Biochemist: This site mixes aromatic side chains with histidines, threonines and charges of both signs, much of it on loops. How does a binder cover the greasy parts without leaving polar groups unpaired? The target is the small subunit of assimilatory nitrite reductase [NAD(P)H] from Pseudomonadota, and the binder is a 93-residue helical miniprotein.

Target: MTNKHFACKVEDVPTDAAKIVTVSNMPIGVFKLNDGFHALLNICPHKGAALCEGPVCGTTKETDSTEFVYDRAGEIVRCAWHGWEFDIRSGEFLVDPKVKTRRFDVSVEGSDIYVHM

Starting binder: MSEKEKKELLEKASKIELKLLRLLRKKLSKAESKEAQYDIISLVRQAKRKVNENMDIAKKSLKDMEEVLKEIKDEEFKKITKEAIDVLKKAVN

The predicted pose of the binder on its target:
Amino acid sequence: MTNKHFACKVEDVPTDAAKIVTVSNMPIGVFKLNDGFHALLNICPHKGAALCEGPVCGTTKETDSTEFVYDRAGEIVRCAWHGWEFDIRSGEFLVDPKVKTRRFDVSVEGSDIYVHM
Amino acid sequence: MSEKEKKELLEKASKIELKLLRLLRKKLSKAESKEAQYDIISLVRQAKRKVNENMDIAKKSLKDMEEVLKEIKDEEFKKITKEAIDVLKKAVN
Repeated sequence: MTNKHFACKVEDVPTDAAKIVTVSNMPIGVFKLNDGFHALLNICPHKGAALCEGPVCGTTKETDSTEFVYDRAGEIVRCAWHGWEFDIRSGEFLVDPKVKTRRFDVSVEGSDIYVHM
Repeated sequence: MSEKEKKELLEKASKIELKLLRLLRKKLSKAESKEAQYDIISLVRQAKRKVNENMDIAKKSLKDMEEVLKEIKDEEFKKITKEAIDVLKKAVN
């Protein structure tokens, strides 16, 4: 069973960075993407760094050619310590999706953003 | 070092990164923790990107790769990691 918890106002979430909030004593990063708002635990599963305080970016996509393509701008957050990259929508580590940070469902009511846990 | 030379080194590092990623994905059996291999691939990516943005972070990533390398038991992964370190060291100097 999950409960709705107020996280922040819509206007508090920056472009290209997370809004860091504390909900139920957990640090949570709230992100604005083109399809809405997303929330991840602000704890990197590797060494416990503040994951969501790292750069919001894209990642390098491998191709069949000798050229690498930068893709997914704004969809990735990178842990500042050892550079582990996570998909903001899914919480999955890009190198191995079996490794995840915790993701929380998000709802918006008017200008209020809620996380569900 | 010229911008052309740096670009060529970073392209070489990208090819090595791809080899490491493919090797990680190919191995089905686990004799060692994947955490160190995840670190190596992530640190190669970080070093490459930071060479032009923040040299201190790029150099720290290289130092961290040398420490993590001590935990790698797979000899092929270790050899390829050493190649990445050599290439990236040239790019930060």

Structural biologist: Each substitution has to be weighed against its local surroundings. All the structures and outcomes here are computed, not measured.

Biochemist: The first step is K50E. Binder K50, on helix 2, sits near the target's R78. How would the variant fare against the starting design?

Structural biologist: Likely better. E50 forms a salt bridge with R78, so repulsion presumably gives way to attraction. K50E is carried forward.

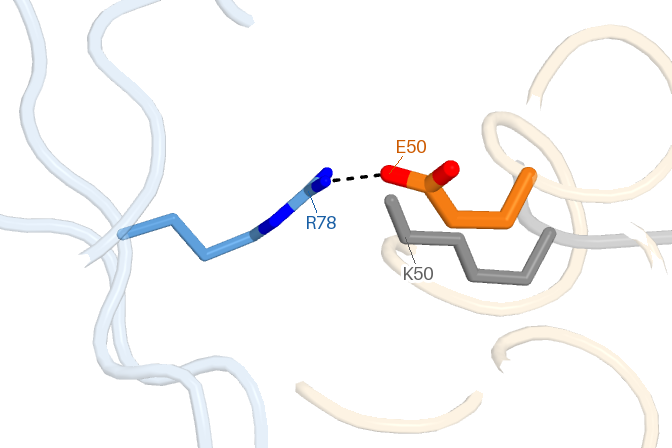
K50E beside target R78, with the old side chain gray, the new one orange and target residues blue. Throughout, dashed lines are the polar contacts of just the one model drawn; some don't hold up in repeat predictions, and the text doesn't count them.

Biochemist: Does E50Y, replacing that salt-bridging glutamate, improve or worsen binding?

Structural biologist: It is predicted to worsen it. Tyrosine only grazes target P55 and R78, probably a poor trade for a charge pair. E50 stays.

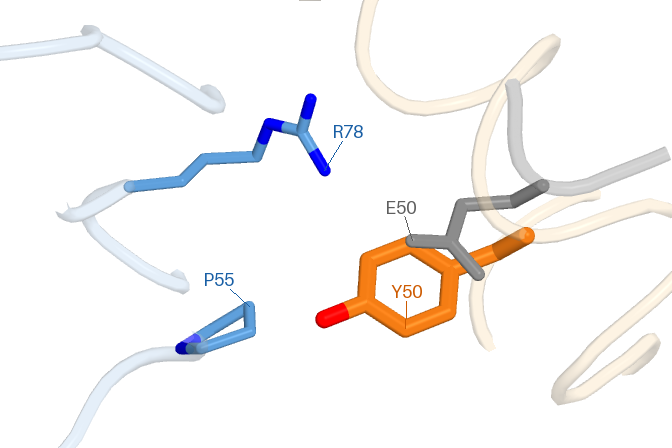
E50Y with target P55 and R78.

Biochemist: Binder E35, on helix 2, rests against target H46. Which binds more tightly, E35F or the best design so far?

Structural biologist: Neither; the models look equivalent. Phenylalanine packs against H46 and also target W84, to no evident benefit, so E35 stays.

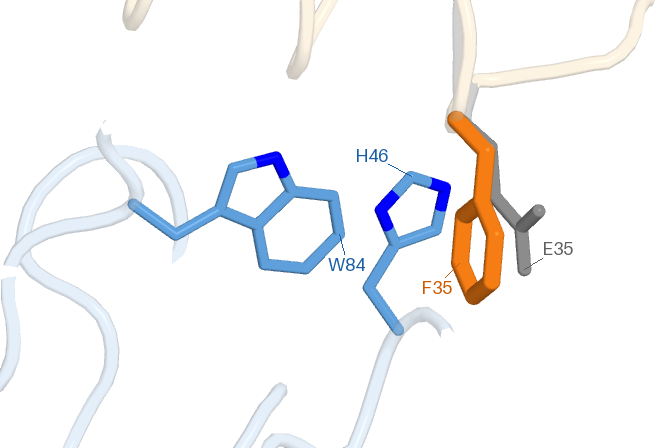
E35F with target H46 and W84.

Biochemist: E35D shortens that same side chain against H46. Does it bind less well?

Structural biologist: No, just as well by prediction. Aspartate still reaches H46, and the position seems tolerant. It isn't adopted.

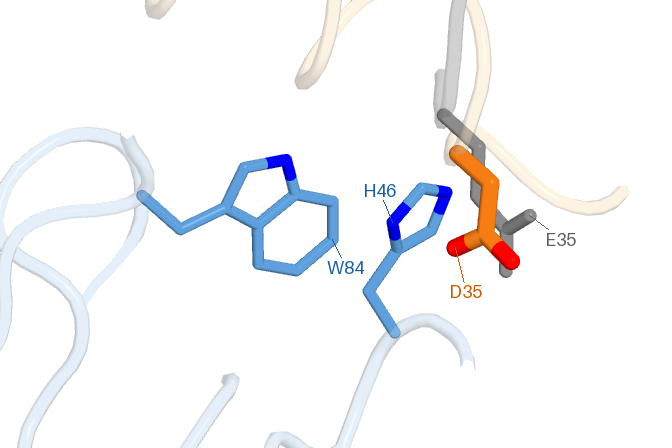
E35D with target H46 and W84.

Biochemist: Binder Y38, on helix 2, nestles among target W84, F93, V95, D96 and V99 and hydrogen-bonds to D96. How would Y38I fare?

Structural biologist: Likely far worse, and no reliable bound arrangement emerges. Isoleucine is hydrophobic too, but lacks the broad ring and the hydroxyl that this patch probably needs. Y38 stays.

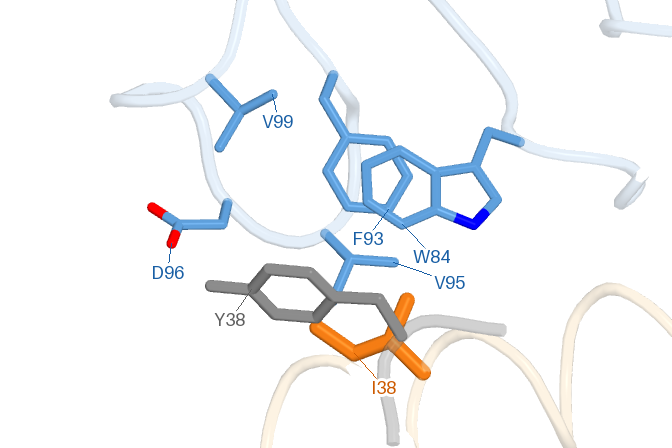
Y38I with target W84, F93, V95, D96 and V99.

Biochemist: The next step combines Q46E and R49M on helix 2. Q46 hydrogen-bonds to target R78. R49 lies near that arginine, packs against target Y70, and hydrogen-bonds to Y70 and the G58 backbone. Does the pair help or hurt?

Structural biologist: It is predicted to help. E46 makes a salt bridge with R78, while M49 lies against target T59 and Y70. Adding an attraction and removing a repulsion are both plausible causes, and the credit can't be divided. Both are kept.

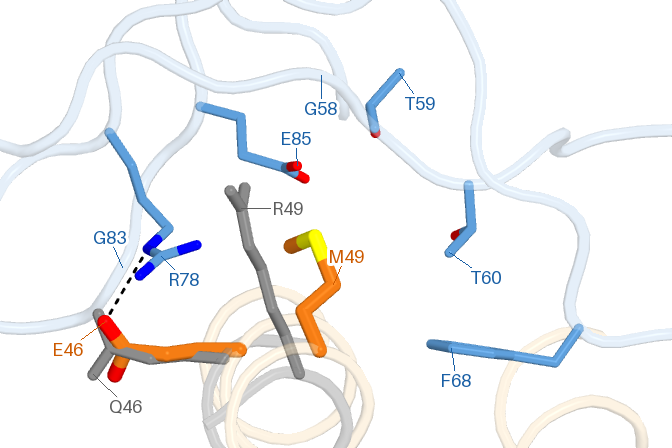
R49M and Q46E with target G58, T59, T60, F68, R78, G83 and E85.

Biochemist: Binder K60, on helix 3, just brushes target W81. Which is tighter, K60M or the best design so far?

Structural biologist: The best design so far, by a wide computed margin; the variant can't be placed with confidence. So faint a contact doesn't explain that. K60 stays.

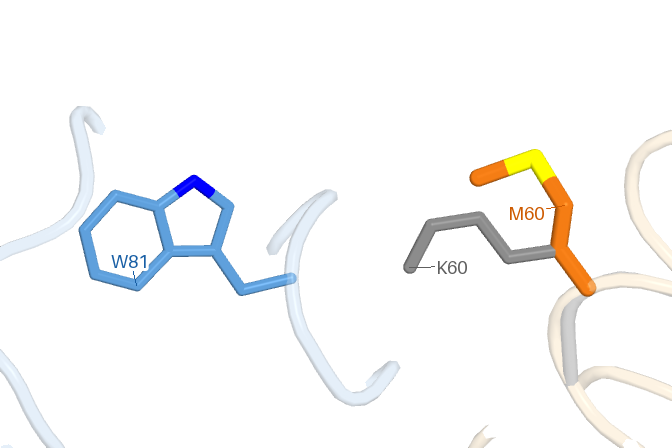
K60M, laid onto the earlier design's pose, with target W81.

Biochemist: Binder S14, on helix 1, hardly reaches target T66 and F68. Does S14I bind less well?

Structural biologist: No, it is expected to bind better. Isoleucine packs against both, probably filling space that serine leaves empty beside the ring. S14I is carried forward.

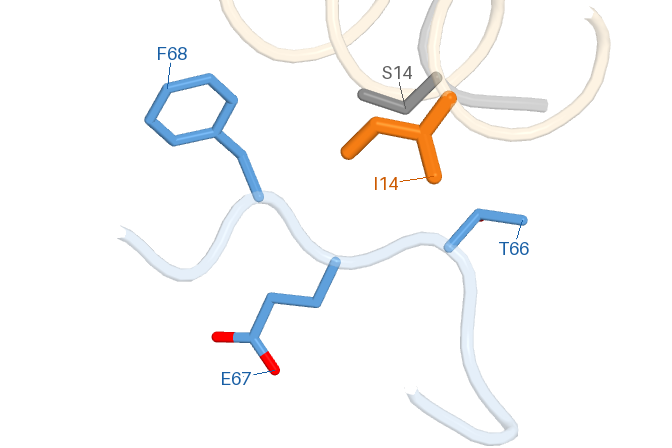
S14I with target T66, E67 and F68.

Biochemist: Binder R45, on helix 2, hydrogen-bonds to target T59 and the T60 backbone and forms a salt bridge with E85. How would R45M fare?

Structural biologist: Likely far worse, with no dependable model of the complex. Methionine offers neither charge nor hydrogen-bond donors, which presumably leaves those partners unsatisfied. R45 stays.

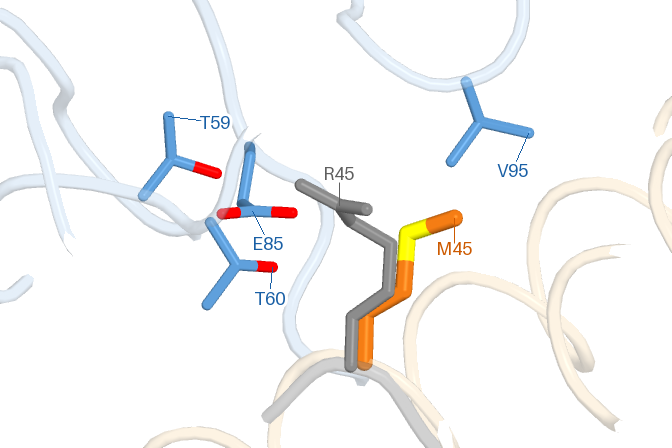
R45M, laid onto the earlier design's pose, with target T59, T60, E85 and V95.

Biochemist: Now M49I with E50Q. M49 packs against target T59, T60 and Y70, and E50 pairs with R78. Do they improve or worsen binding?

Structural biologist: Neither; the prediction is neutral. I49 keeps the same neighbours, while Q50 scarcely meets R78. Perhaps E46 now supplies enough negative charge, though the two substitutions could also offset each other. Neither is kept.

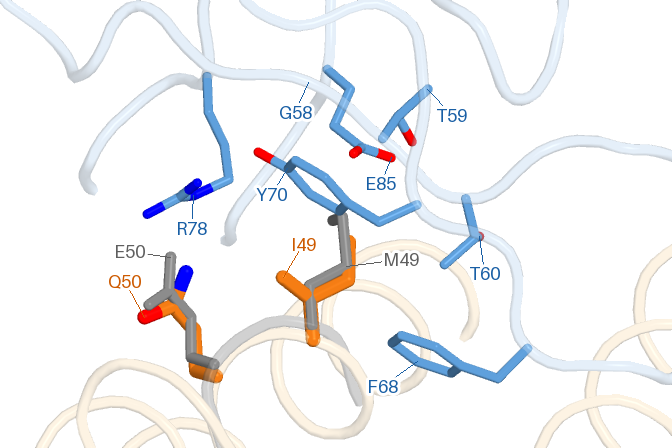
M49I and E50Q with target G58, T59, T60, F68, Y70, R78 and E85.

Biochemist: Binder L18, on helix 1, skims target E62. Which binds more tightly, L18H or the best design so far?

Structural biologist: L18H, in the models. Histidine hydrogen-bonds to the backbone of target T63, which leucine's side chain cannot do, and probably suits this polar loop better. It is carried forward.

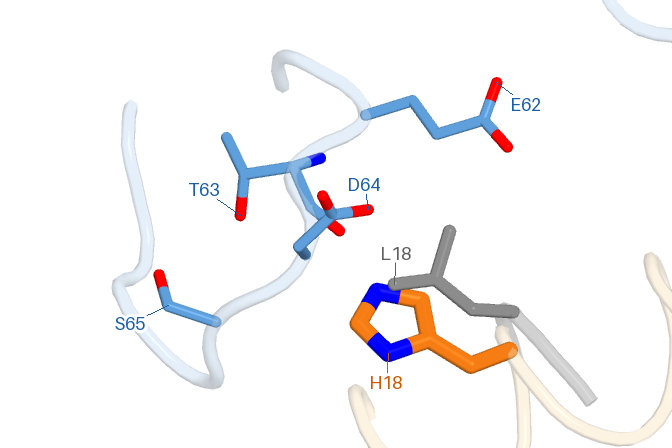
L18H with target E62, T63, D64 and S65.

Biochemist: Take L43I with K48M, both on helix 2. L43 touches target H82; K48 hydrogen-bonds to target T60 and packs against T60 and F68. Does this variant bind less well?

Structural biologist: Yes, far less well by prediction. I43 still meets H82, but M48 loses the hydrogen bond and most of the packing. Binder D39 also loses its hydrogen bond to H82, so either substitution could be responsible. Both are dropped.

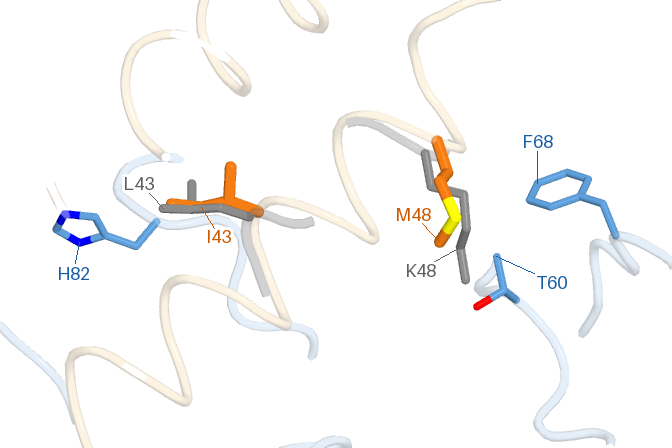
K48M and L43I with target T60, F68 and H82.

Biochemist: R45 now hydrogen-bonds to target T59 and T60, including the T60 backbone, and pairs with E85. How would R45K fare?

Structural biologist: Likely worse. Lysine keeps T59 and E85 but loses the bonds to T60. Charge alone seems insufficient; arginine's forked tip can serve more partners at once. R45 stays.

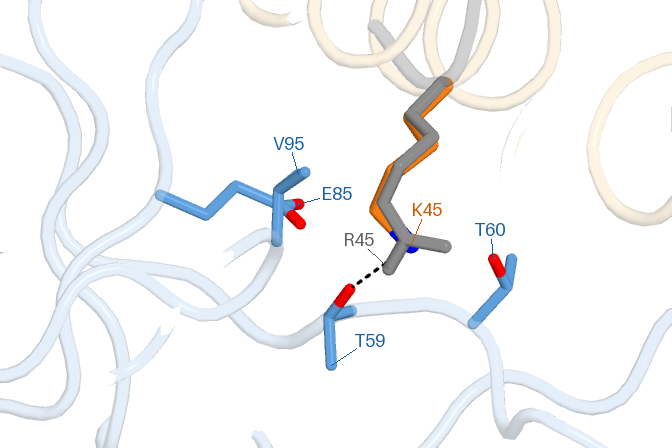
R45K with target T59, T60, E85 and V95.

Biochemist: What about H18L with K48R? H18 bonds to the target's T63 backbone, and K48 engages T60 and F68. Do they improve or worsen binding?

Structural biologist: They are predicted to worsen it. R48 preserves lysine's contacts, whereas L18 gives up the hydrogen bond and only grazes target E62 and F68. Undoing L18H is the likelier cause, though arginine isn't tested alone. Neither is kept.

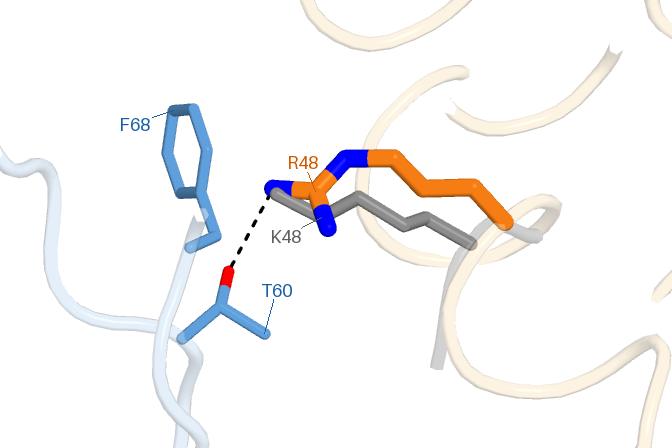
K48R with target T60 and F68.

Biochemist: The next step pairs E35F with M49N. E35 now hydrogen-bonds to target H46 and forms a salt bridge with K47; M49 covers T59, T60 and Y70. Which is tighter, this variant or the best design so far?

Structural biologist: The best design so far, by a large predicted margin. F35 lies against H46 and W84, while N49 leaves Y70 and makes only glancing contacts. E35F was neutral earlier, which points to the polar asparagine, although E35 has more contacts to lose now. Both are dropped.

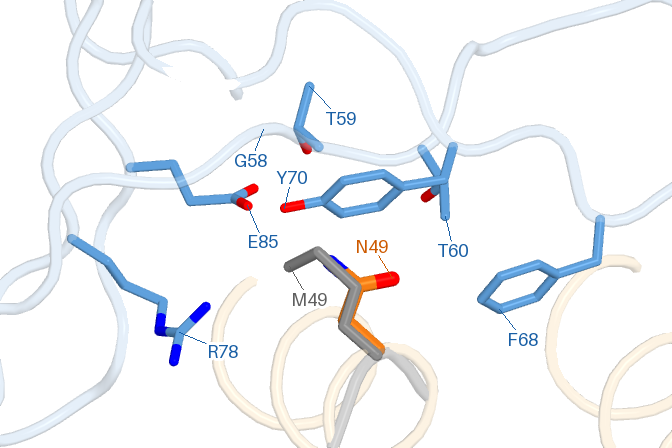
M49N with target G58, T59, T60, F68, Y70, R78 and E85.

Biochemist: Consider E11T with K48P. E11, on helix 1, touches target T66, and K48 engages T60 and F68. Does this variant bind less well?

Structural biologist: Yes, it is expected to be far weaker, and its placement is uncertain. Proline removes lysine's hydrogen-bonding group and probably disrupts helix 2, but E11T may contribute. Neither is kept.

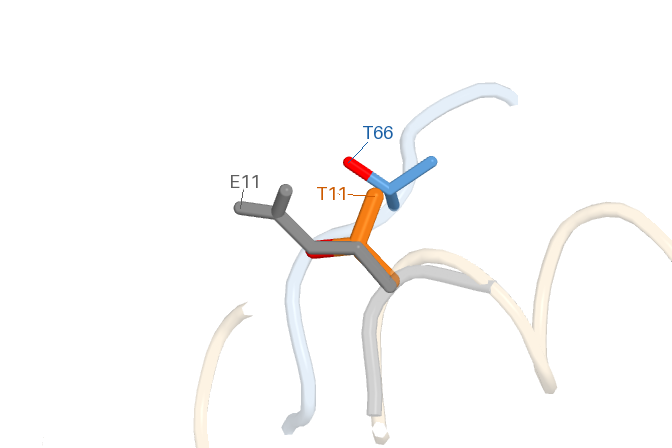
E11T, laid onto the earlier design's pose, with target T66.

Biochemist: Binder L21, on helix 1, lightly touches target E62. How would L21E fare?

Structural biologist: Likely far worse. E21 makes no lasting contact with the target. Elsewhere, binder Y38 loses target V99, and binder K60 loses a hydrogen bond to the W81 backbone. Repulsion from E62 may shift the binder. L21 stays.

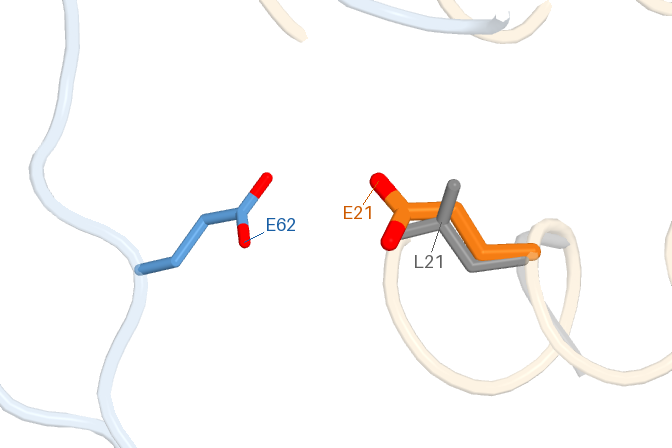
L21E with target E62.

Biochemist: Does M49V, shortening the side chain that lies on target T59, T60 and Y70, improve or worsen binding?

Structural biologist: Neither; it looks neutral in the models. Valine packs against target F68 and Y70, suggesting that nonpolar contact matters more here than exact shape. M49 stays.

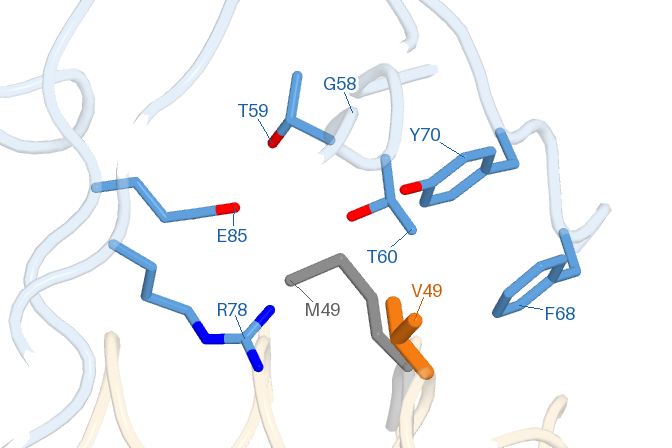
M49V with target G58, T59, T60, F68, Y70, R78 and E85.

Biochemist: Which design is best overall?

Structural biologist: The one carrying S14I, L18H, Q46E, R49M and K50E. It is predicted to bind far better than the starting design, with a confidently modelled interface.

Final binder: MSEKEKKELLEKAIKIEHKLLRLLRKKLSKAESKEAQYDIISLVREAKMEVNENMDIAKKSLKDMEEVLKEIKDEEFKKITKEAIDVLKKAVN

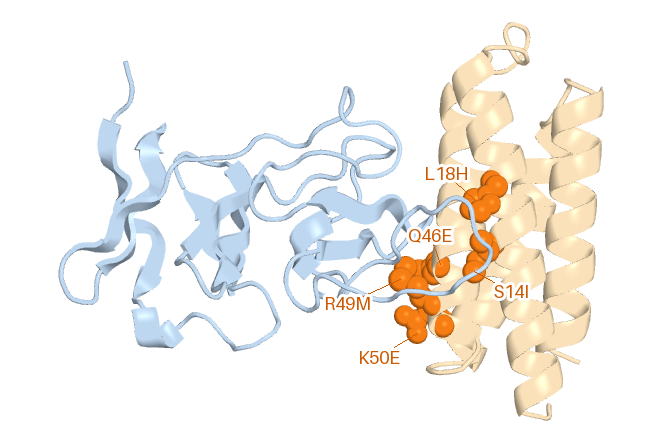
The final complex, with the target pale blue, the binder pale orange and side chains that differ from the start as orange spheres.

Biochemist: So what does this target want from a binder?

Structural biologist: The predictions favor an interface built on helix 2, with tyrosine at 38 against the target's W84, F93, V95 and D96, and arginine at 45 linking T59, T60 and E85. Binder D39 hydrogen-bonds to target H46, H82 and W84, though it is never varied.

Around that core, they favor negative charge facing target R78, from binder positions 46 and 50, and a nonpolar residue at 49 against Y70, where methionine, valine and probably isoleucine serve. On helix 1, they favor isoleucine at 14 against target T66 and F68, and histidine at 18 for the T63 backbone. Position 35 looks tolerant. Lysine is the safest choice at 48, although it is only ever changed in pairs.

The models argue against positive charge beside target R78, an acid at binder position 21 near target E62, and probably asparagine at 49 or proline within helix 2. They also discourage replacing binder Y38, R45 or K60, even though K60's contact looks modest.